The target is an AAA-type ATPase core domain protein from cyanobacteria (Cyanophyceae), possibly one domain of a longer chain.

Target sequence: MCKLKEFTYYQNSMTRWFNIAGPCSNDIHYMLSPTVRLPDLEELIQQRSYFVLHAPRQTGKTTAMLSLAKQLTDTRNYAAVMVSVEVGSAFNHDPTAAELAILGAWYNTIEDGLPEELQPPAKQWQQEEPGSRIKAFLRGWSKAINRPIVLFIDEIDSLQDQTLISVLRQLRDGFPNRPENFPTSVGLIGLRDVRDHKVASGGSDRLNTSSPFNIKVASLTMRNFNLAEVGELYQQHTAATGQIFTPEAIETAFYLTQREPWLVNALAKEIAEKIAKDRNIAITKEHILTAK

Starting minibinder, 79 residues: MKLSKLLSNSKFRIFFKKLFGMVRFFAGKDENGPFDIDPAYLGGIPTREETREIVRELRKDPELRELFKEFLRSAARRQ

Here is the predicted structure of the unmutated complex.
Amino acid sequence: MCKLKEFTYYQNSMTRWFNIAGPCSNDIHYMLSPTVRLPDLEELIQQRSYFVLHAPRQTGKTTAMLSLAKQLTDTRNYAAVMVSVEVGSAFNHDPTAAELAILGAWYNTIEDGLPEELQPPAKQWQQEEPGSRIKAFLRGWSKAINRPIVLFIDEIDSLQDQTLISVLRQLRDGFPNRPENFPTSVGLIGLRDVRDHKVASGGSDRLNTSSPFNIKVASLTMRNFNLAEVGELYQQHTAATGQIFTPEAIETAFYLTQREPWLVNALAKEIAEKIAKDRNIAITKEHILTAK
Amino acid sequence: MKLSKLLSNSKFRIFFKKLFGMVRFFAGKDENGPFDIDPAYLGGIPTREETREIVRELRKDPELRELFKEFLRSAARRQ
């Protein structure tokens, strides 16, 4: 199997454009490899670790994690998917209603994101007591398929109080049973600094005091693009169309966007589609300043 | 719970397709799901943004939240 960078190169032969709406798709959008900004993440997964991922808004975390899940599944070494707990936040004080809503959303996401042979059995969790059904679901799924599961859980910071405690406790309870009877790695996405987020809210103080999540968890922060990465993204446009960004244009875009992936894409889209549409004209610093 | 009771609430009718999409597994994968629903009503799975809108409406409307909770509990008992 080619390296992730080489896999991305093979896909660059397709027509693509800059994305400003929703997650990127590698087949129609310019994008960077997800591991460039998260170099330790694949090692953590191999070590069967849980981790938390903090990502400022507009860093492209959803795109990166969706792409990584697909890459991991495509290696045939894992069944990897990103799911969300956001629907559970409608019931922050009712963890039993929250976990049913969460499971419904998870089944939908897994049905869309994984081939049938990797999907969970439909009914195994129903016989468990309310408040343990997420744990039962993950256990039954792990036992039913022949690959270790990697689960990225998005929007974990949307949960509060009893619902957050219930979800975290259920994930902790399955940790010793990896990978045969529970996901081999779980990433919790959306937590800021565990110290600041959990301590600053009254619910988080109670969660920390309860120590319901007392396993070691690596903490990662997704950073914004650096200058080379802005250049690499813009050079995908050059490779696809022949239209060049001057070095000064790239530096000016890096400065003006504050490295935020959404703004980096939005600026380039405006220029390539509206200001400098002629592919034979290099994109200059002045084009960048006009598009701001 | 009967679908007719849920649809009698005008707020629920407005968001019915989105709410049903959020839990379509309870209705779609088991032919004996909690409601006798024409498969044509099982529209696409909501996007992330549609899900956020649904959660936003659930947070600000206690009546809608209780109706959805009753639906979830009924669906769990049948399966």

The site is largely helical. The target offers nonpolar surface at V87, A90, F91, L100, Y107 and W125, along with polar N108 and the acids E86, D94, E111, D112, D154 and E155. The binder meets it with helices 2, 3 and 4 and a loop.

All structures and outcomes here are computed predictions, untested by experiment. Each step applies swaps to the incumbent, the best binder so far; swaps made together share the outcome.

## Step 1: F26M, I45H, I54T

Benchmarked against the starting incumbent, the F26M, I45H, I54T variant ranks higher for predicted binding and takes its place. In helix 2, M26 keeps the phenylalanine's contact with target W125 and adds L100. In the loop, I45 simply rests against target N108, whereas H45 hydrogen-bonds to its backbone and to E111 and D112. Histidine plausibly suits this polar patch better. Position 54 in helix 3 makes no lasting contact either way.

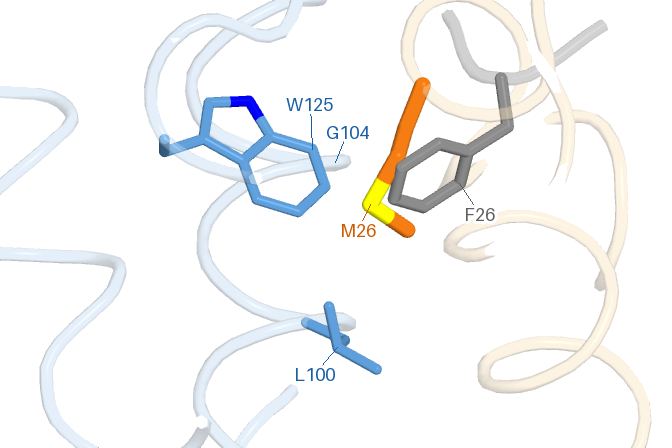
F26M beside target L100, G104 and W125, with the old side chain gray, the new one orange and target residues blue. These views use one predicted model apiece and draw its polar contacts as dashes; a bond that most other predictions lack is treated as absent in the text.

## Step 2: V23I, P46S

The V23I, P46S variant is predicted to bind far less tightly than the incumbent and is dropped. In the incumbent, helix 2's V23 lies against target G104, and loop residue P46 grazes N108. The variant has no reliable modelled pose, so crowding by isoleucine or loosening of the loop can only be guessed at.

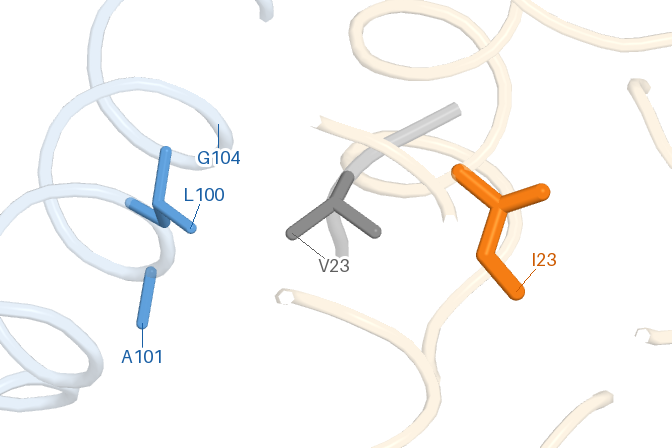
V23I near target L100, A101 and G104.

## Step 3: V55E, R77M

Consider V55E with R77M, which together sharply worsen predicted binding; the incumbent stays. The model cannot place this variant with confidence. Helix 3's V55 sits on target V87, so glutamate would bring a charge onto nonpolar surface, near acidic E86. That seems a likelier cause than changing helix 4's R77, which only brushes target Q126.

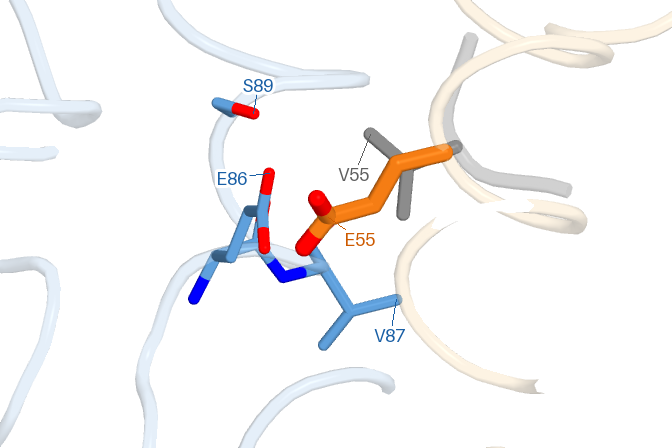
V55E, overlaid on the earlier design's pose, with target E86, V87 and S89.

## Step 4: F20S, R65K

With F20S and R65K installed, the binder is predicted to be superior and becomes the incumbent. In helix 4, K65 retains arginine's packing against target F91 and adds a hydrogen bond to the A90 backbone, perhaps helping to anchor this helix. Position 20 in helix 2 has no persistent contact before or after. Elsewhere, binder V55 gains contact with target A90.

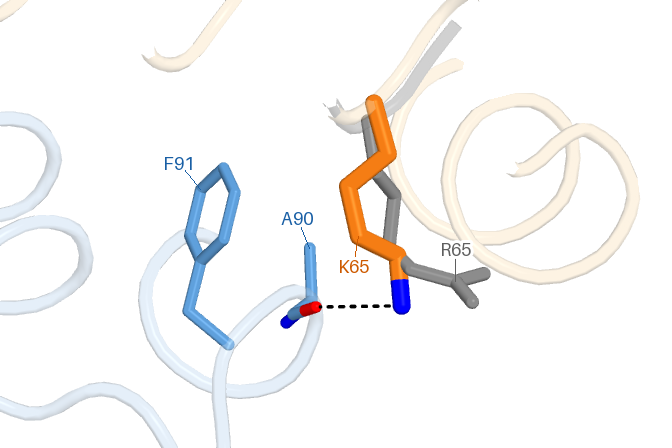
R65K with target A90 and F91.

## Step 5: K5A, V55I

What K5A and V55I do to predicted binding is weaken it greatly, and neither is kept. K5, in helix 1, has no regular target contact, while V55 nestles against target V87 and A90. No trustworthy pose emerges. Isoleucine preserves the nonpolar character, so if position 55 is responsible, size is the likely problem.

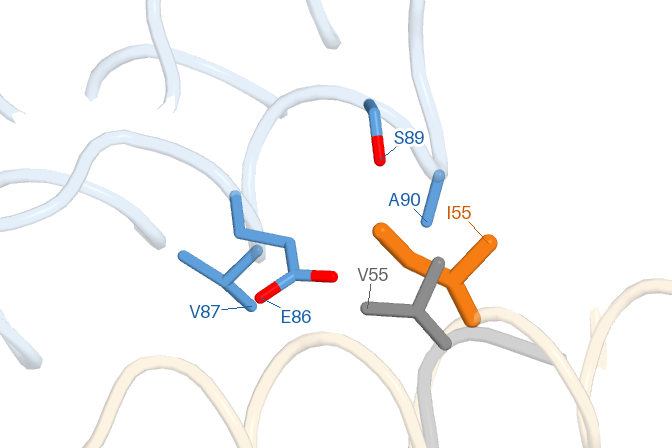
V55I, superimposed on the earlier design's pose, with target E86, V87, S89 and A90.

## Step 6: R59K, R73E

Against the incumbent, the R59K, R73E variant ranks higher for predicted binding, and both swaps carry forward. In helix 3, K59 gives up arginine's hydrogen bonds to target S89 but packs against both S89 and A90. In helix 4, R73 by now only skims target D94 and L100, and E73 skims L100 alone. These contacts do not clearly explain the gain.

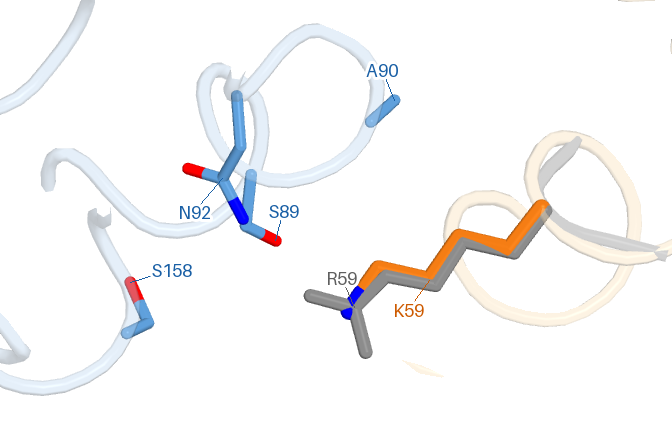
R59K among target S89, A90, N92 and S158.

## Step 7: L19A, F25A

The complex with the L19A, F25A variant is modelled as tighter, making this the new incumbent. Both swaps are in helix 2, where position 19 stays clear of the target. F25 contacts only target Y107; A25 meets Y107, N108 and E111, and its backbone hydrogen-bonds to N108. Binder M26 also gains target L103 and Y107, and binder T51 gains V87. Removing the ring may let the helix settle closer.

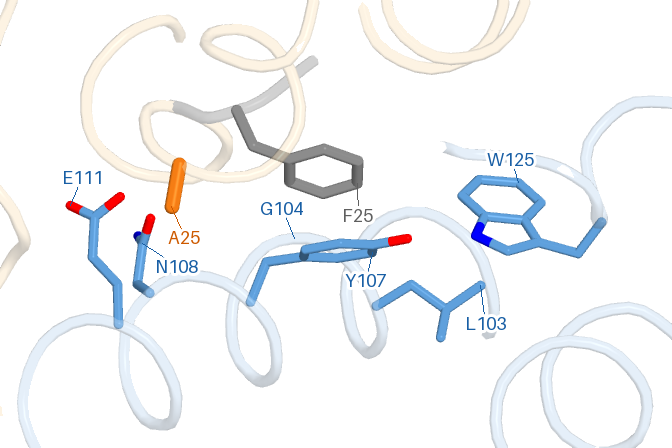
F25A with target L103, G104, Y107, N108, E111 and W125.

## Step 8: R52Y, A75R

Consider R52Y with A75R, a pair that worsens predicted binding and is discarded. Helix 3's R52 forms salt bridges with target E86 and E155. Tyrosine touches both and hydrogen-bonds to E155, but lacks the charge, a plausible reason for the decline. In helix 4, R75 keeps alanine's backbone bond to target K123 and adds one to Q126, while binder R78 loses its bond to K123.

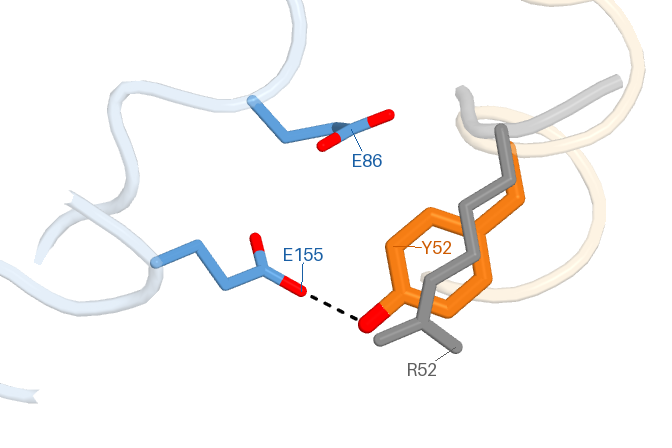
R52Y facing target E86 and E155.

## Step 9: A25L, A76G

With A25L and A76G installed, the binder is expected to be inferior, so the incumbent stands. L25 still touches target Y107 and E111 but loses N108, and binder M26 loses target L103 and Y107. This fits the idea that bulk at 25 holds helix 2 away. In helix 4, G76 trades alanine's packing on target L100 and W125 for a backbone bond to Q126, which may also cost something.

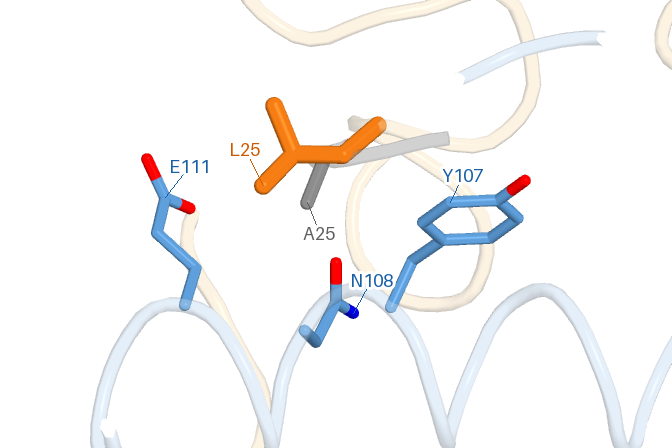
A25L beside target Y107, N108 and E111.

## Step 10: R24L, E73F

What R24L and E73F do to computed binding is weaken it severely; both are rejected. Position 24 in helix 2 only grazes target N108 with either side chain. F73 packs against target T96 and L100, where glutamate hardly reaches the surface. The contacts leave the loss unexplained, but added packing evidently does not guarantee a better prediction.

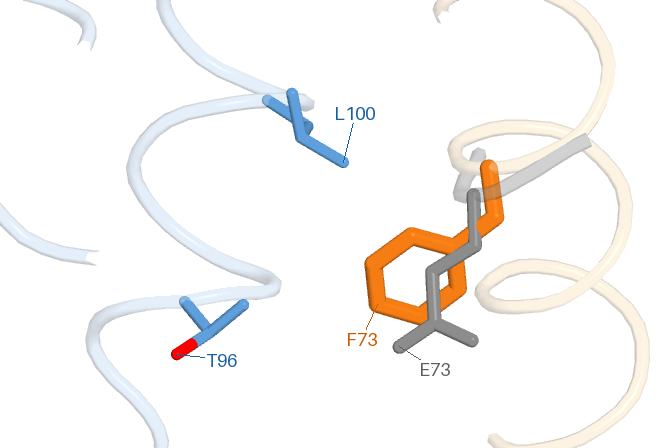
E73F with target T96 and L100.

## Step 11: E73R, A76G

Benchmarked against the incumbent, the E73R, A76G variant ranks far lower for predicted binding and is set aside. The restored R73 forms a salt bridge with target D94, but G76 keeps only glancing contact with L100, W125 and Q126. Glycine removes a packing methyl group and tends to destabilize helices, which could contribute both here and in step 9.

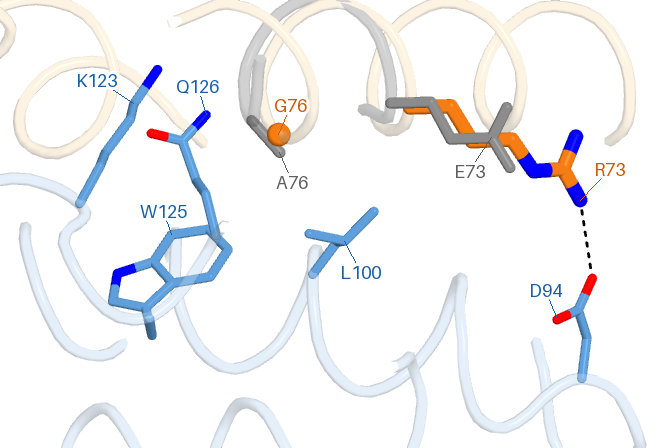
A76G and E73R with target D94, L100, K123, W125 and Q126.

## Step 12: G21Q, K29R

The G21Q, K29R variant is predicted to bind less tightly, and the incumbent remains. Both helix 2 positions keep their roles: the backbone at 21 hydrogen-bonds to target N108, and the side chain at 29 lies against Y107. Binder T51 loses target V87, hinting at a small shift, but the cause is unclear.

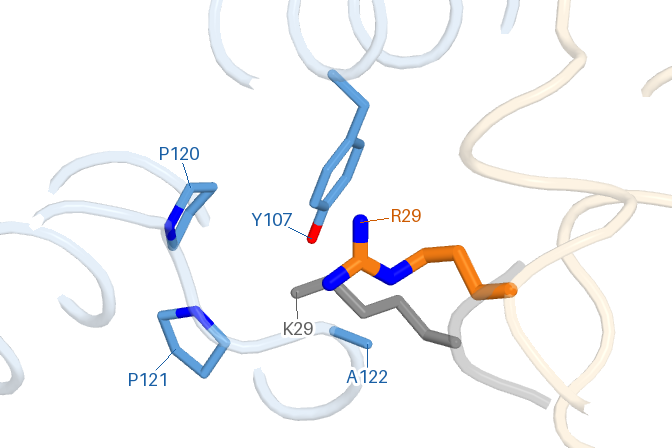
K29R near target Y107, P120, P121 and A122.

## Step 13: F68W, L72F, E73V

Consider F68W, L72F and E73V, which greatly worsen predicted binding and are not adopted. All lie in helix 4. W68 scarcely reaches target F91, against which F68 packs well. F72 keeps leucine's contacts with target L100 and A101 but loses F91, and V73 has no lasting contact. Binder K69 also loses F91, suggesting that the larger rings disturb the fit around it.

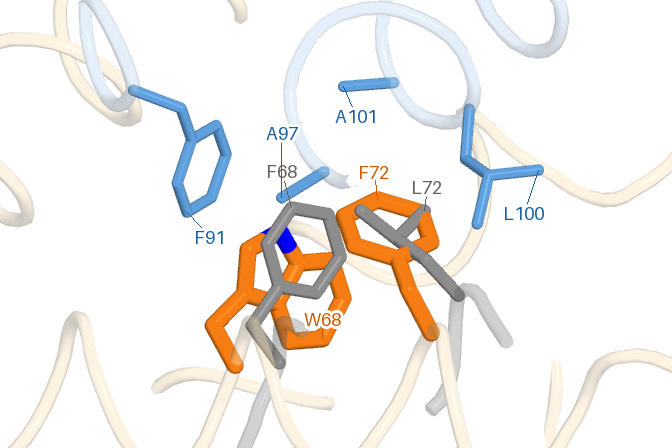
L72F and F68W with target F91, A97, L100 and A101.

## Step 14: V55R, A75S

With V55R and A75S installed, the binder is predicted to be far inferior, and the incumbent holds. There is no dependable pose to inspect. A75 bonds to target K123 through its backbone, which serine could in principle preserve, while arginine would replace compact V55 against target V87 and A90. Glutamate, isoleucine and arginine at 55 all accompany large losses, suggesting limited room, though none is tested alone.

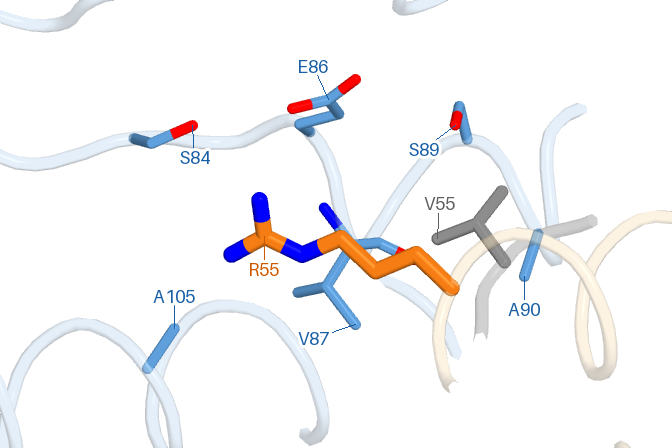
V55R, laid over the earlier design's pose, with target S84, E86, V87, S89, A90 and A105.

## Step 15: A76R, R77N

What A76R and R77N do to predicted binding is leave it about as is, so the incumbent is retained. R76 preserves alanine's packing on target L100 and W125 and adds hydrogen bonds to K123 and Q126, but approaches the like charge of target R133. N77 makes a backbone bond to Q126, which R77 only brushes. Repulsion, and binder K69's lost contact with target F91, may offset these additions.

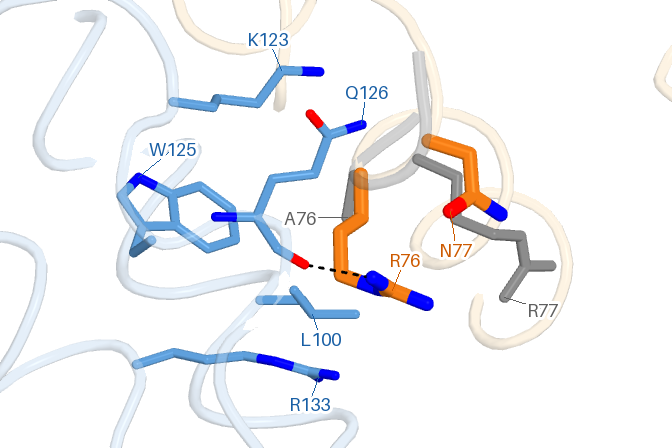
A76R and R77N with target L100, K123, W125, Q126 and R133.

## The resulting design

The best design is the step 7 incumbent, carrying L19A, F20S, F25A, F26M, I45H, I54T, R59K, R65K and R73E. Its predicted binding is far better than the start's, and its interface is modelled with confidence.

Final sequence: MKLSKLLSNSKFRIFFKKASGMVRAMAGKDENGPFDIDPAYLGGHPTREETRETVRELKKDPELKELFKEFLESAARRQ

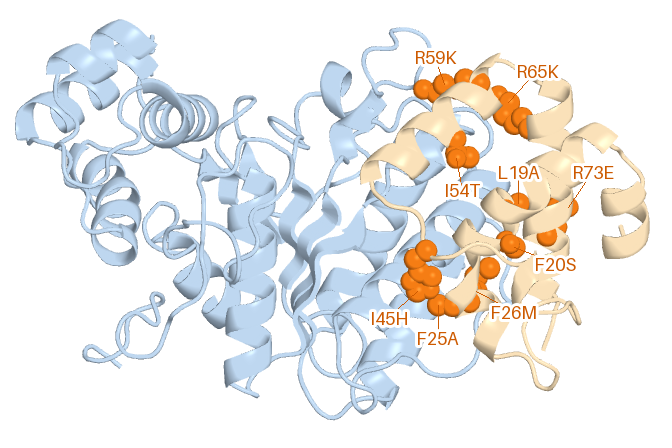
The whole final complex, with the target pale blue, the binder pale orange and side chains that differ from the start as orange spheres.

## What the target wants

The predictions favor close nonpolar packing bordered by matched polar groups, although no swap is tested in isolation. In binder helix 2, they favor small A25 against target Y107 and N108, V23 over G104, and flexible M26 reaching L103, Y107 and W125. The binder backbone at 21, 22 and 25 hydrogen-bonds to target N108. In the loop, H45 supplies hydrogen bonds to target N108, E111 and D112.

In helix 3, they favor compact V55 on target V87 and A90, with K59 beside it and positive R48 and R52 facing target D154, E86 and E155. In helix 4, binder K65, F68, K69 and L72 enclose target F91, and K69 pairs with D94. Binder A76 covers target L100 and W125, and glutamate is the preferred residue at 73, for unclear reasons.

The predictions argue against extra bulk at binder positions 25, 55, 68 and 72, and possibly 23. They also discourage charge at 55, removing the charge at 52, and glycine at 76.